The target was bS6, a protein of the small ribosomal subunit from bacteria of the Terrabacteria group. Its site lay mostly on β-strands, where aromatic and aliphatic side chains sat among charged ones. The binder was a nanobody, numbered here sequentially along its chain, as is the target.

Target sequence: MHTYELMIISHGSLAEDTVQSVIDRFQKLVGDLGGSVDRVDHWGKREFAYEIDHMREGYYTVLDIQLPGDQLAELERQLHIADEVVRHKAIRPDLRTKKVG

Starting nanobody: QVQLQESGGGLVQPGGSLRLSCAASGFSIYDYVMSWVRQAPGEGREWVSDILDRFGVEFYADSVKGRFTIARDNVKNTLYLLMDSLKSDDTAVYYCARGATRHSPPRIENLAHWGQGTQVTVSS

Predicted starting complex, target first:
């Protein structure tokens, strides 16, 4: 079981209710893969610093998740094929030390 | 203790440039959302820019896009705001602030720690 921070950028043309439904779907998928979602932060629609896929804006959502280490690839595969998702990025925060002062 | 101290403000002519600094102690600026917020005389506080924790994604208010750049120096644990093409409307006290959590979207009521601010005055 590993902790990830996951950033999802959803298509800027979507209604906010649709973005909520998309994020809810991926939260459920995390659970179905044997993980859990600790936190969801919705940043709302934001303009990109550069164009991404000929778009100038999208919805940013950041999640803290727990996931079995062999399941990240499947989660990322589902994110990649979802029409609503422009980009995603997962990082592993260094949680082996509690704090760096 | 968590501390934030801004510097680098001053008087500048329209079209000029300034670099604001925010020295942070008691935490790593890479572990939190860091924000710049400004307050013009007689006005409410206006969000200017964020930088998102270790993702490093930068966000800007429409009023400053293309003119301002948020940046960080990990070695000095210092947040910067690089301001170019300054206008009289940019006159304000500029604050740096830290979010309460690693990546919650900052709102003025949710920013946990604030600096004392540095005055920027743009006058013709």
């Amino acid at each position: 079981m590993h902790t990830y921070e996951l950033m999802i950028i959803s298509h800027g043309s979507l209604a906010e209710d649709t973005v909520q439904s998309v994020i809810d779907r991926f939260q459920k998928l995390v659970g179905d893969l044997g993980g859990s979602v600790d936190r969801v932060d919705h940043w709302g629609k934001r303009e990109f610093a550069y164009e991404i896929d000929h778009m100038r804006e999208g919805y940013y959502t950041v999640l803290d998740i727990q996931l079995p280490g062999d399941q990240l690839a499947e989660l990322e595969r589902q994110l990649h094929i979802a029409d609503e998702v422009v980009r995603h990025k997962a990082i592993r925060p260094d949680l082996r030390t509690k704090k760096v002062g | 203790q968590v501390q934030l101290q801004e510097s680098g403000g001053g008087l500048v002519q329209p079209g000029g440039s300034l670099r604001l600094s925010c020295a942070a102690s008691g935490f790593s600026i890479y572990d939190y959302v860091m924000s710049w917020v400004r307050q013009a005389p007689g006005e409410g506080r206006e969000w200017v820019s964020d930088i998102l924790d270790r993702f490093g994604v930068e966000f800007y208010a429409d009023s400053v896009k293309g003119r301002f750049t948020i940046a960080r120096d990990n070695v000095k644990n210092t947040l910067y705001l690089l301001m170019d093409s300054l206008k009289s409307d940019d006159t304000a006290v500029y604050y740096c602030a830290r979010g309460a959590t690693r990546h919650s979207p900052p709102r003025i009521e949710n920013l946990a720690h604030w600096g004392q601010g540095t005055q920027v005055t743009v006058s013709s």

All structures and changes in binding described here were computed, and none was measured.

In the starting model, the nanobody's CDR2 loop covered target Met7, Tyr60 and Ile91, while CDR3 reached target Glu5, Arg39 and Asp41. Residues from all three CDRs gathered around target Trp43.

The first mutant changed glycine 99 to alanine in CDR3, where the glycine had no lasting contact with the target. It underperformed the starting design badly in silico. No reliable bound pose emerged, so contacts could not explain the loss. Glycine may have allowed a loop shape that even a methyl group disturbed.

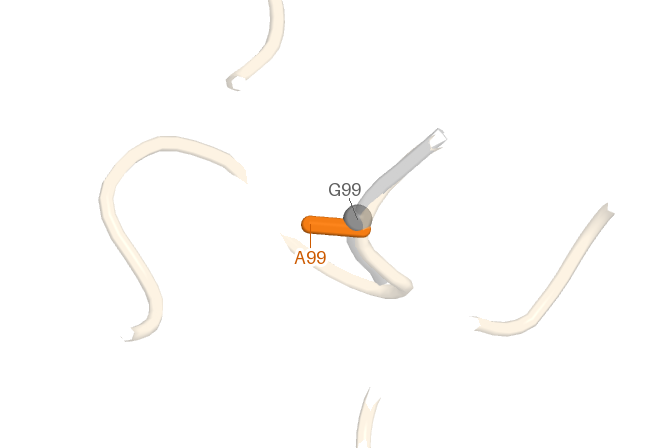
Glycine 99 to alanine, with the old residue gray and the new one orange; target residues, blue in close-ups, were too distant to draw. Each close-up shows one of several predicted models, with close polar atoms joined by dashes; the text goes by what most predictions agree on, which may be fewer bonds.

Also in CDR3, proline 105 to alanine replaced a ring that rested against target Asp41 and Trp43. Predicted affinity fell sharply, and the nanobody could not be placed with confidence. Proline probably both stiffened the loop and offered a surface to the tryptophan.

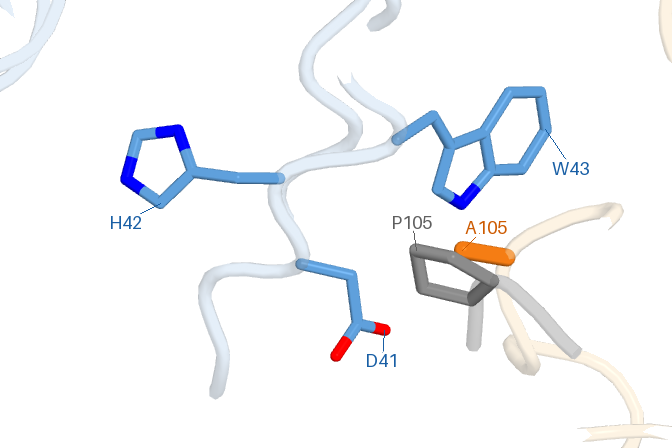
Proline 105 to alanine, beside target Asp41, His42 and Trp43.

In CDR2, phenylalanine 59 to isoleucine altered a residue nestled among target Trp43, Arg46 and Tyr60. This replacement was expected to reduce affinity greatly. The resulting pose was uncertain, but a branched side chain plausibly could not match a flat ring among those planar groups.

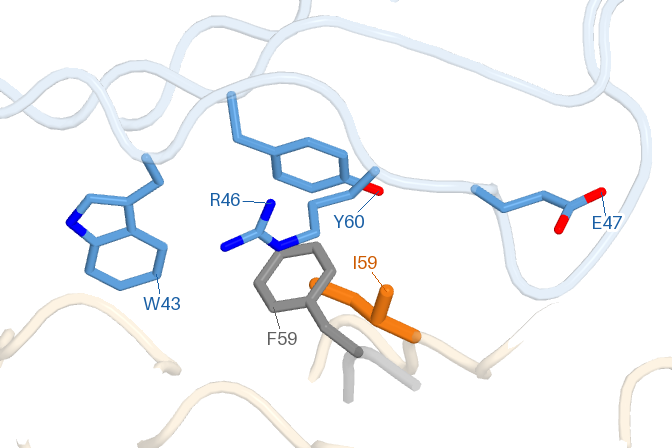
Phenylalanine 59 to isoleucine, with target Trp43, Arg46 and Tyr60.

Phenylalanine 59 to tyrosine kept the ring that met those three target residues and added a hydroxyl. It too underperformed by a wide margin in silico, with no dependable pose. The site may have lacked room or a hydrogen-bond partner for the hydroxyl.

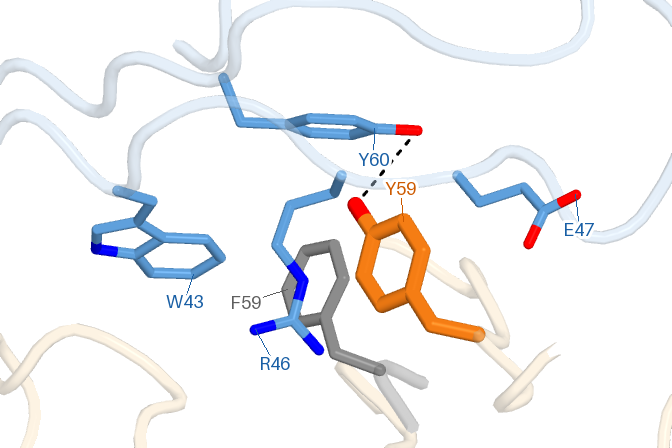
Phenylalanine 59 to tyrosine, with target Trp43, Arg46 and Tyr60.

Valine 57 to isoleucine added one carbon to a CDR2 side chain that touched target Met7 and Tyr60. The mutant was expected to reduce affinity, and its placement was unresolved. Space there was perhaps already filled.

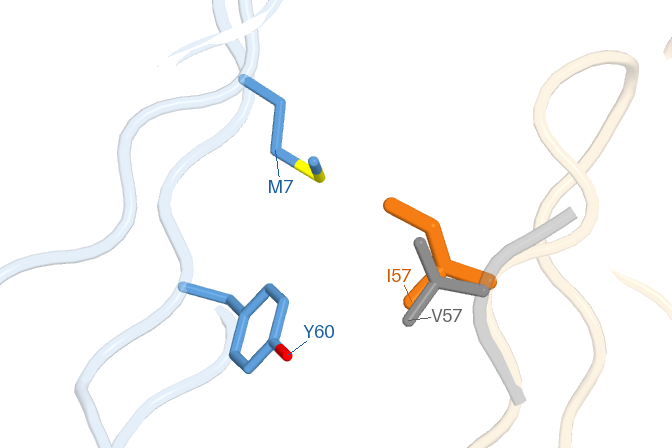
Valine 57 to isoleucine, near target Met7 and Tyr60.

Valine 57 to leucine, at the same contact, also moved the branch point outward. The computed loss was large, again without a trustworthy pose. Together the two mutants suggested a preference for a small side chain branched close to the backbone.

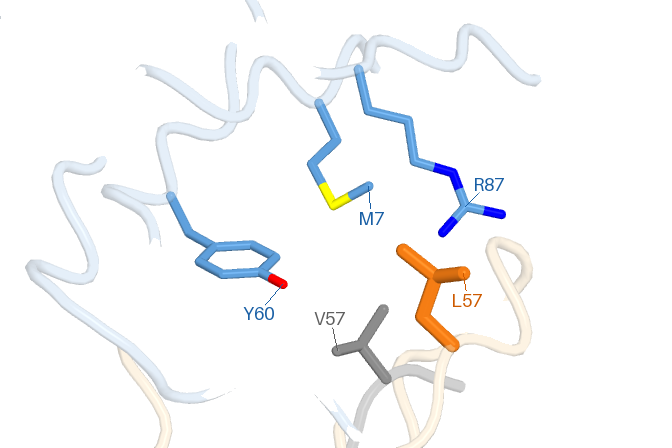
Valine 57 to leucine, near target Met7, Tyr60 and Arg87.

Next came glutamate 58 to methionine, at a CDR2 position with no consistent target contact. It outperformed the starting design in silico and became the running best. The methionine only grazed target Ala49, but the pose shifted. Binder Asp50 and Arg54 formed salt bridges with target Arg46 and Glu5, respectively, and binder Phe55 reached target Val62. Binder Asp53 no longer sat near the like-charged target Glu5, while binder Val33 lost target Trp43 and binder Val57 lost target Tyr60. The benefit likely owed more to improved charge pairing than to the methionine's own contact.

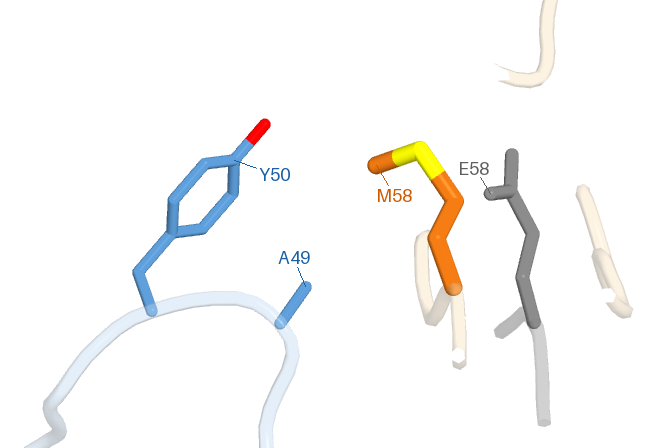
Glutamate 58 to methionine, with target Ala49 and Tyr50.

With binder Met58 carried forward, arginine 54 to methionine changed the CDR2 residue that now paired with target Glu5 and lay against Ile91. It fell far short of the running best in silico and gave no convincing pose. Methionine is long and flexible like arginine, so the missing charged tip was the likely cause.

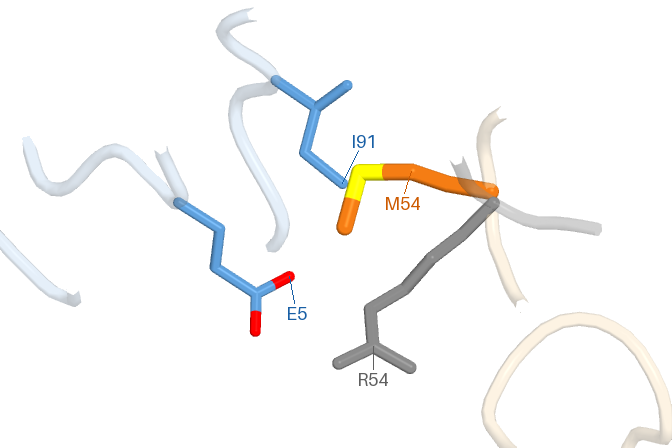
Arginine 54 to methionine, with target Glu5 and Ile91.

Arginine 54 to phenylalanine offered those same two target residues an aromatic ring. A steep drop in affinity was predicted, and the complex was poorly defined. Any packing against target Ile91 apparently could not substitute for the salt bridge.

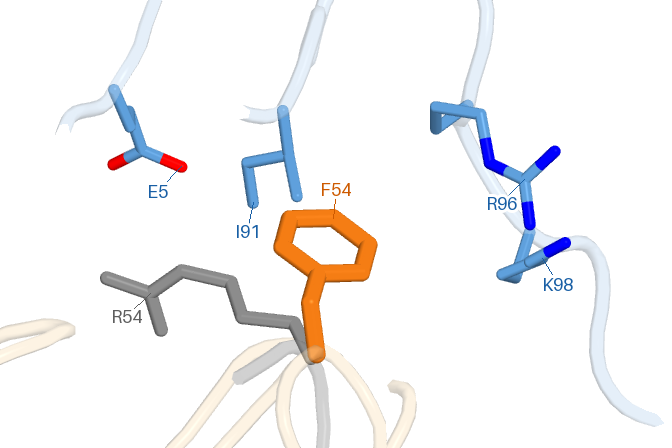
Arginine 54 to phenylalanine, with target Glu5, Ile91, Arg96 and Lys98.

Arginine 54 to leucine put a shorter hydrophobic group at the contact with target Glu5 and Ile91. This mutant also underperformed heavily in silico, with no settled pose, presumably because leucine offered the glutamate no partner.

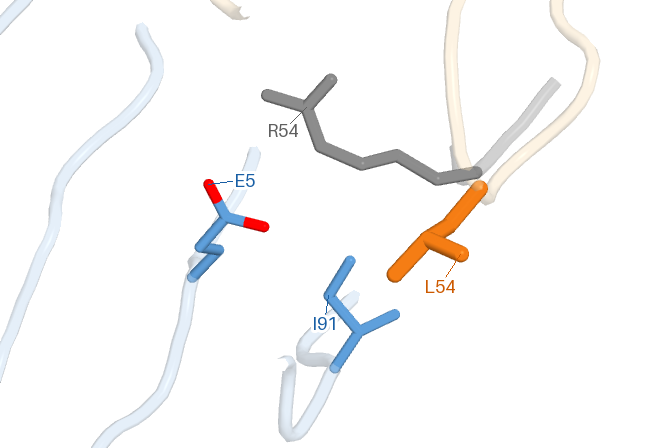
Arginine 54 to leucine, with target Glu5 and Ile91.

In CDR3, arginine 107 to tyrosine replaced a side chain that leaned on target Trp43 and hydrogen-bonded to its backbone. The replacement was expected to reduce affinity. Tyrosine kept the hydrogen bond but lost the packing. Elsewhere, binder Asp31 gained a salt bridge with target Arg96, binder Val33 returned to target Trp43, and binder Met58 made a backbone hydrogen bond with target Ala49. These additions did not compensate, perhaps because a bulky ring fitted poorly in the loop.

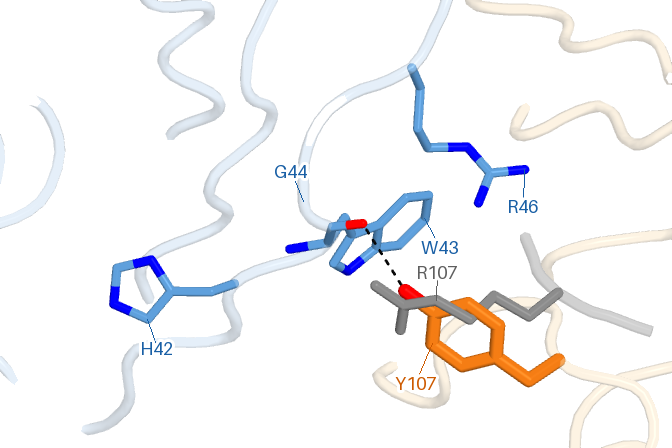
Arginine 107 to tyrosine, beside target His42, Trp43, Gly44 and Arg46.

Arginine 107 to leucine removed the polar group that had bonded to the backbone of target Trp43. It underperformed the running best in silico. Leucine lost both tryptophan contacts and merely brushed target Arg46, so it seemed to occupy space while giving little back.

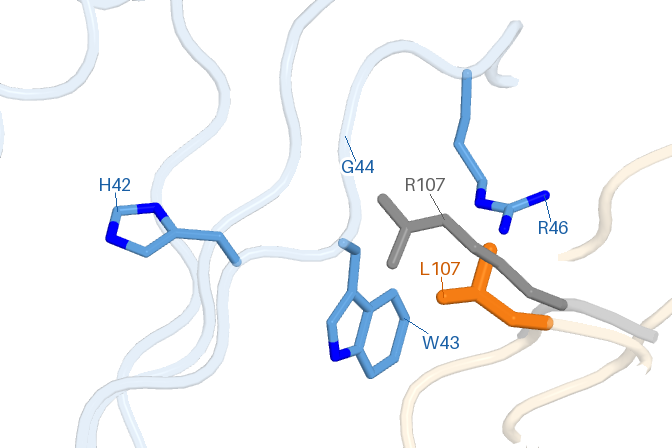
Arginine 107 to leucine, beside target Trp43 and Arg46.

Back in CDR2, arginine 54 to asparagine exchanged the partner of target Glu5 and Ile91 for a short amide. Modelled affinity dropped steeply, and no pose was credible. Asparagine probably lacked both the reach and the charge required.

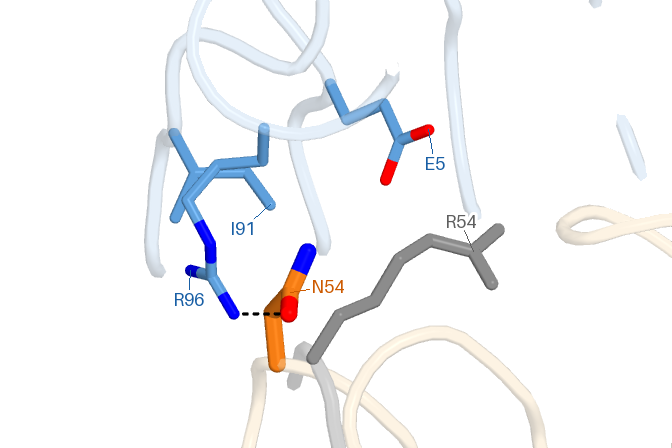
Arginine 54 to asparagine, with target Glu5, Ile91 and Arg96.

Arginine 107 to glycine removed the whole side chain that had met target Trp43. This mutant was expected to enhance affinity greatly and became the running best. Glycine made no persistent target contact, and the salt bridge between binder Asp50 and target Arg46 disappeared, so the contacts did not explain the gain. Glycine may have relieved crowding or permitted a backbone turn that arginine, tyrosine and leucine all resisted.

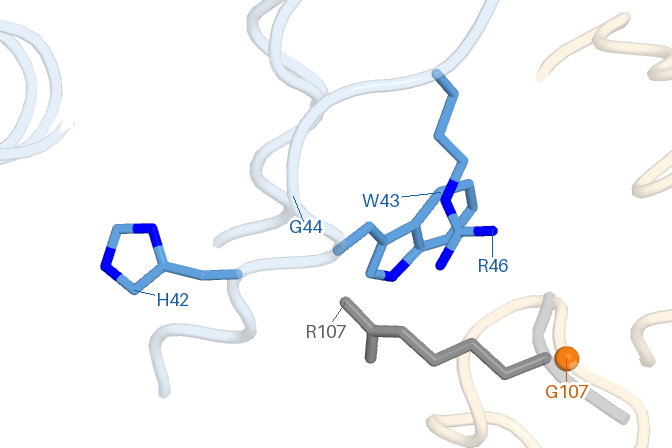
Arginine 107 to glycine, beside target Trp43 and Arg46.

On the design carrying Met58 and Gly107, isoleucine 108 to methionine altered a CDR3 residue with no regular target partner. Predicted affinity was essentially unchanged, and isoleucine was retained. Methionine did not engage the target either, which probably explained the tolerance.

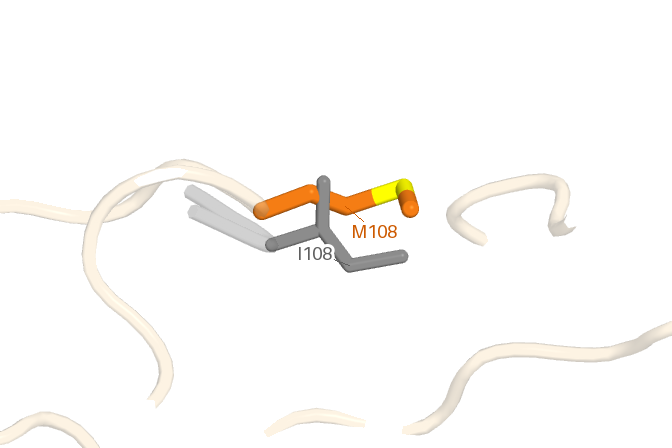
Isoleucine 108 to methionine, with no target residue near enough to draw.

Arginine 54 to glutamine placed a longer amide where the arginine met target Glu5 and Ile91. The replacement was expected to reduce affinity severely, and the binding geometry was left in doubt. Every neutral residue tried here, polar or hydrophobic, had fared similarly, which pointed to the positive charge as the important feature.

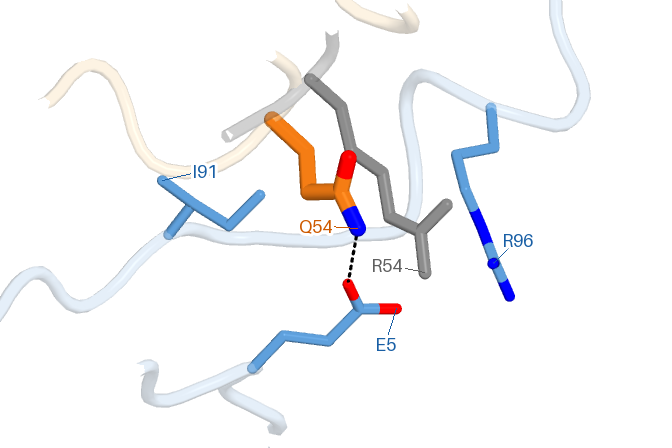
Arginine 54 to glutamine, with target Glu5, Ile91 and Arg96.

Leucine 52 to tyrosine enlarged a CDR2 residue that sat against target Trp43. The mutant underperformed in silico. Tyrosine kept that contact and hydrogen-bonded to target Glu5, while binder Val33, Thr101 and His103 gained contacts with target Trp43, Arg39 and Glu5, respectively. However, binder Phe55 lost target Val62, and the binder's framework Tyr60 lost target Ala49. The ring may have displaced packing worth more than the new contacts.

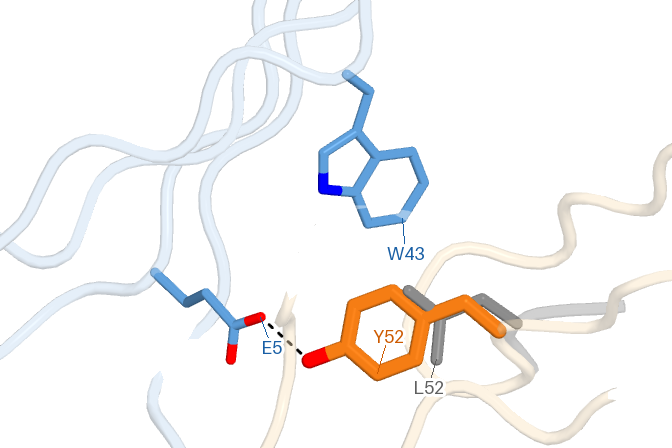
Leucine 52 to tyrosine, with target Glu5 and Trp43.

Phenylalanine 55 to tyrosine added a hydroxyl to the CDR2 ring surrounded by target Glu5, Leu6, Met7, Val62, Lys89 and Ile91. Computed affinity fell far below that of the running best. Tyrosine retained only target Met7, Val62 and Ile91, and binder Phe59 came away from target Trp43. The hydroxyl probably kept the ring from seating fully.

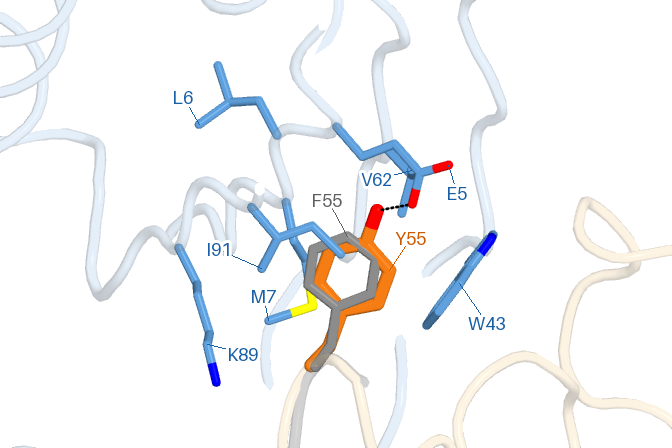
Phenylalanine 55 to tyrosine, among target Glu5, Leu6, Met7, Val62, Lys89 and Ile91.

Leucine 52 to methionine put an unbranched chain at the leucine's contact with target Trp43. It greatly underperformed in silico. Methionine still touched the tryptophan, but binder Phe55 traded target Leu6 and Lys89 for Trp43, which binder Phe59 no longer reached. Since both replacements at position 52 disturbed binder Phe55, leucine may have helped hold that ring in place.

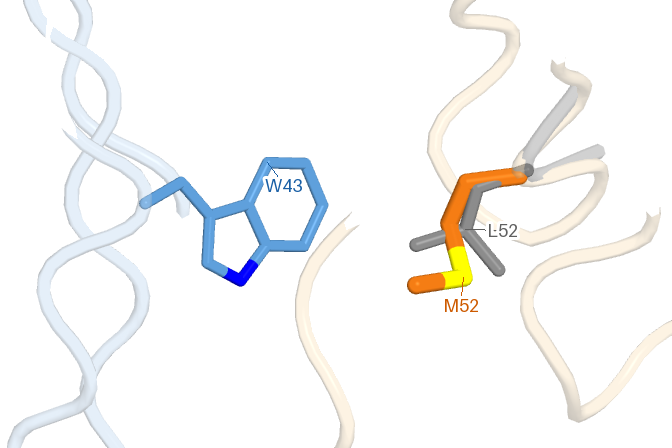
Leucine 52 to methionine, beside target Trp43.

The best design overall carried glutamate 58 to methionine and arginine 107 to glycine. It far outperformed the starting nanobody in silico, and its interface was predicted with confidence.

Final nanobody: QVQLQESGGGLVQPGGSLRLSCAASGFSIYDYVMSWVRQAPGEGREWVSDILDRFGVMFYADSVKGRFTIARDNVKNTLYLLMDSLKSDDTAVYYCARGATRHSPPGIENLAHWGQGTQVTVSS

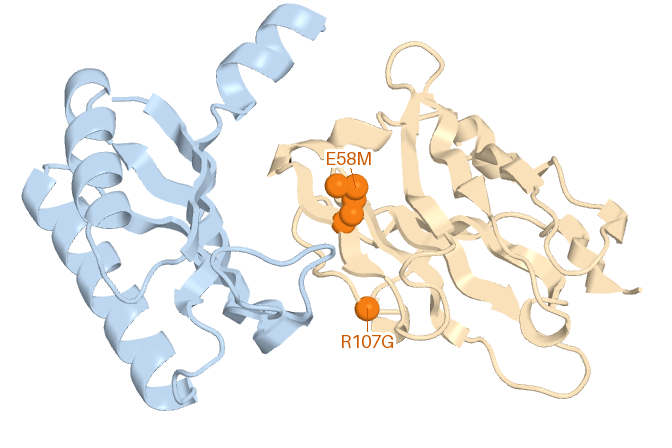
The final complex, with the target pale blue, the nanobody pale orange and the replacements at positions 58 and 107 shown as orange spheres.

For this target, the predictions favored a closely fitted CDR2: a positively charged arginine at 54 opposite target Glu5, phenylalanine at 55 against target Met7, Val62 and Ile91, and phenylalanine at 59 among target Trp43, Arg46 and Tyr60. Compact hydrophobic residues, binder Leu52, Val57 and Pro105, completed the packing around target Trp43. Binder Pro106 lay there too, and binder Lys65 and Arg102 paired with target Glu47 and Glu5, though these three positions were not varied.

The predictions also favored glycine at binder positions 99 and 107 and methionine over glutamate at 58, although these residues had little or no direct contact with the target. They argued against neutral side chains at 54, hydroxyls on the rings at 55 and 59, extra bulk at 57, longer side chains at 52, and loss of the rings at 59 and 105.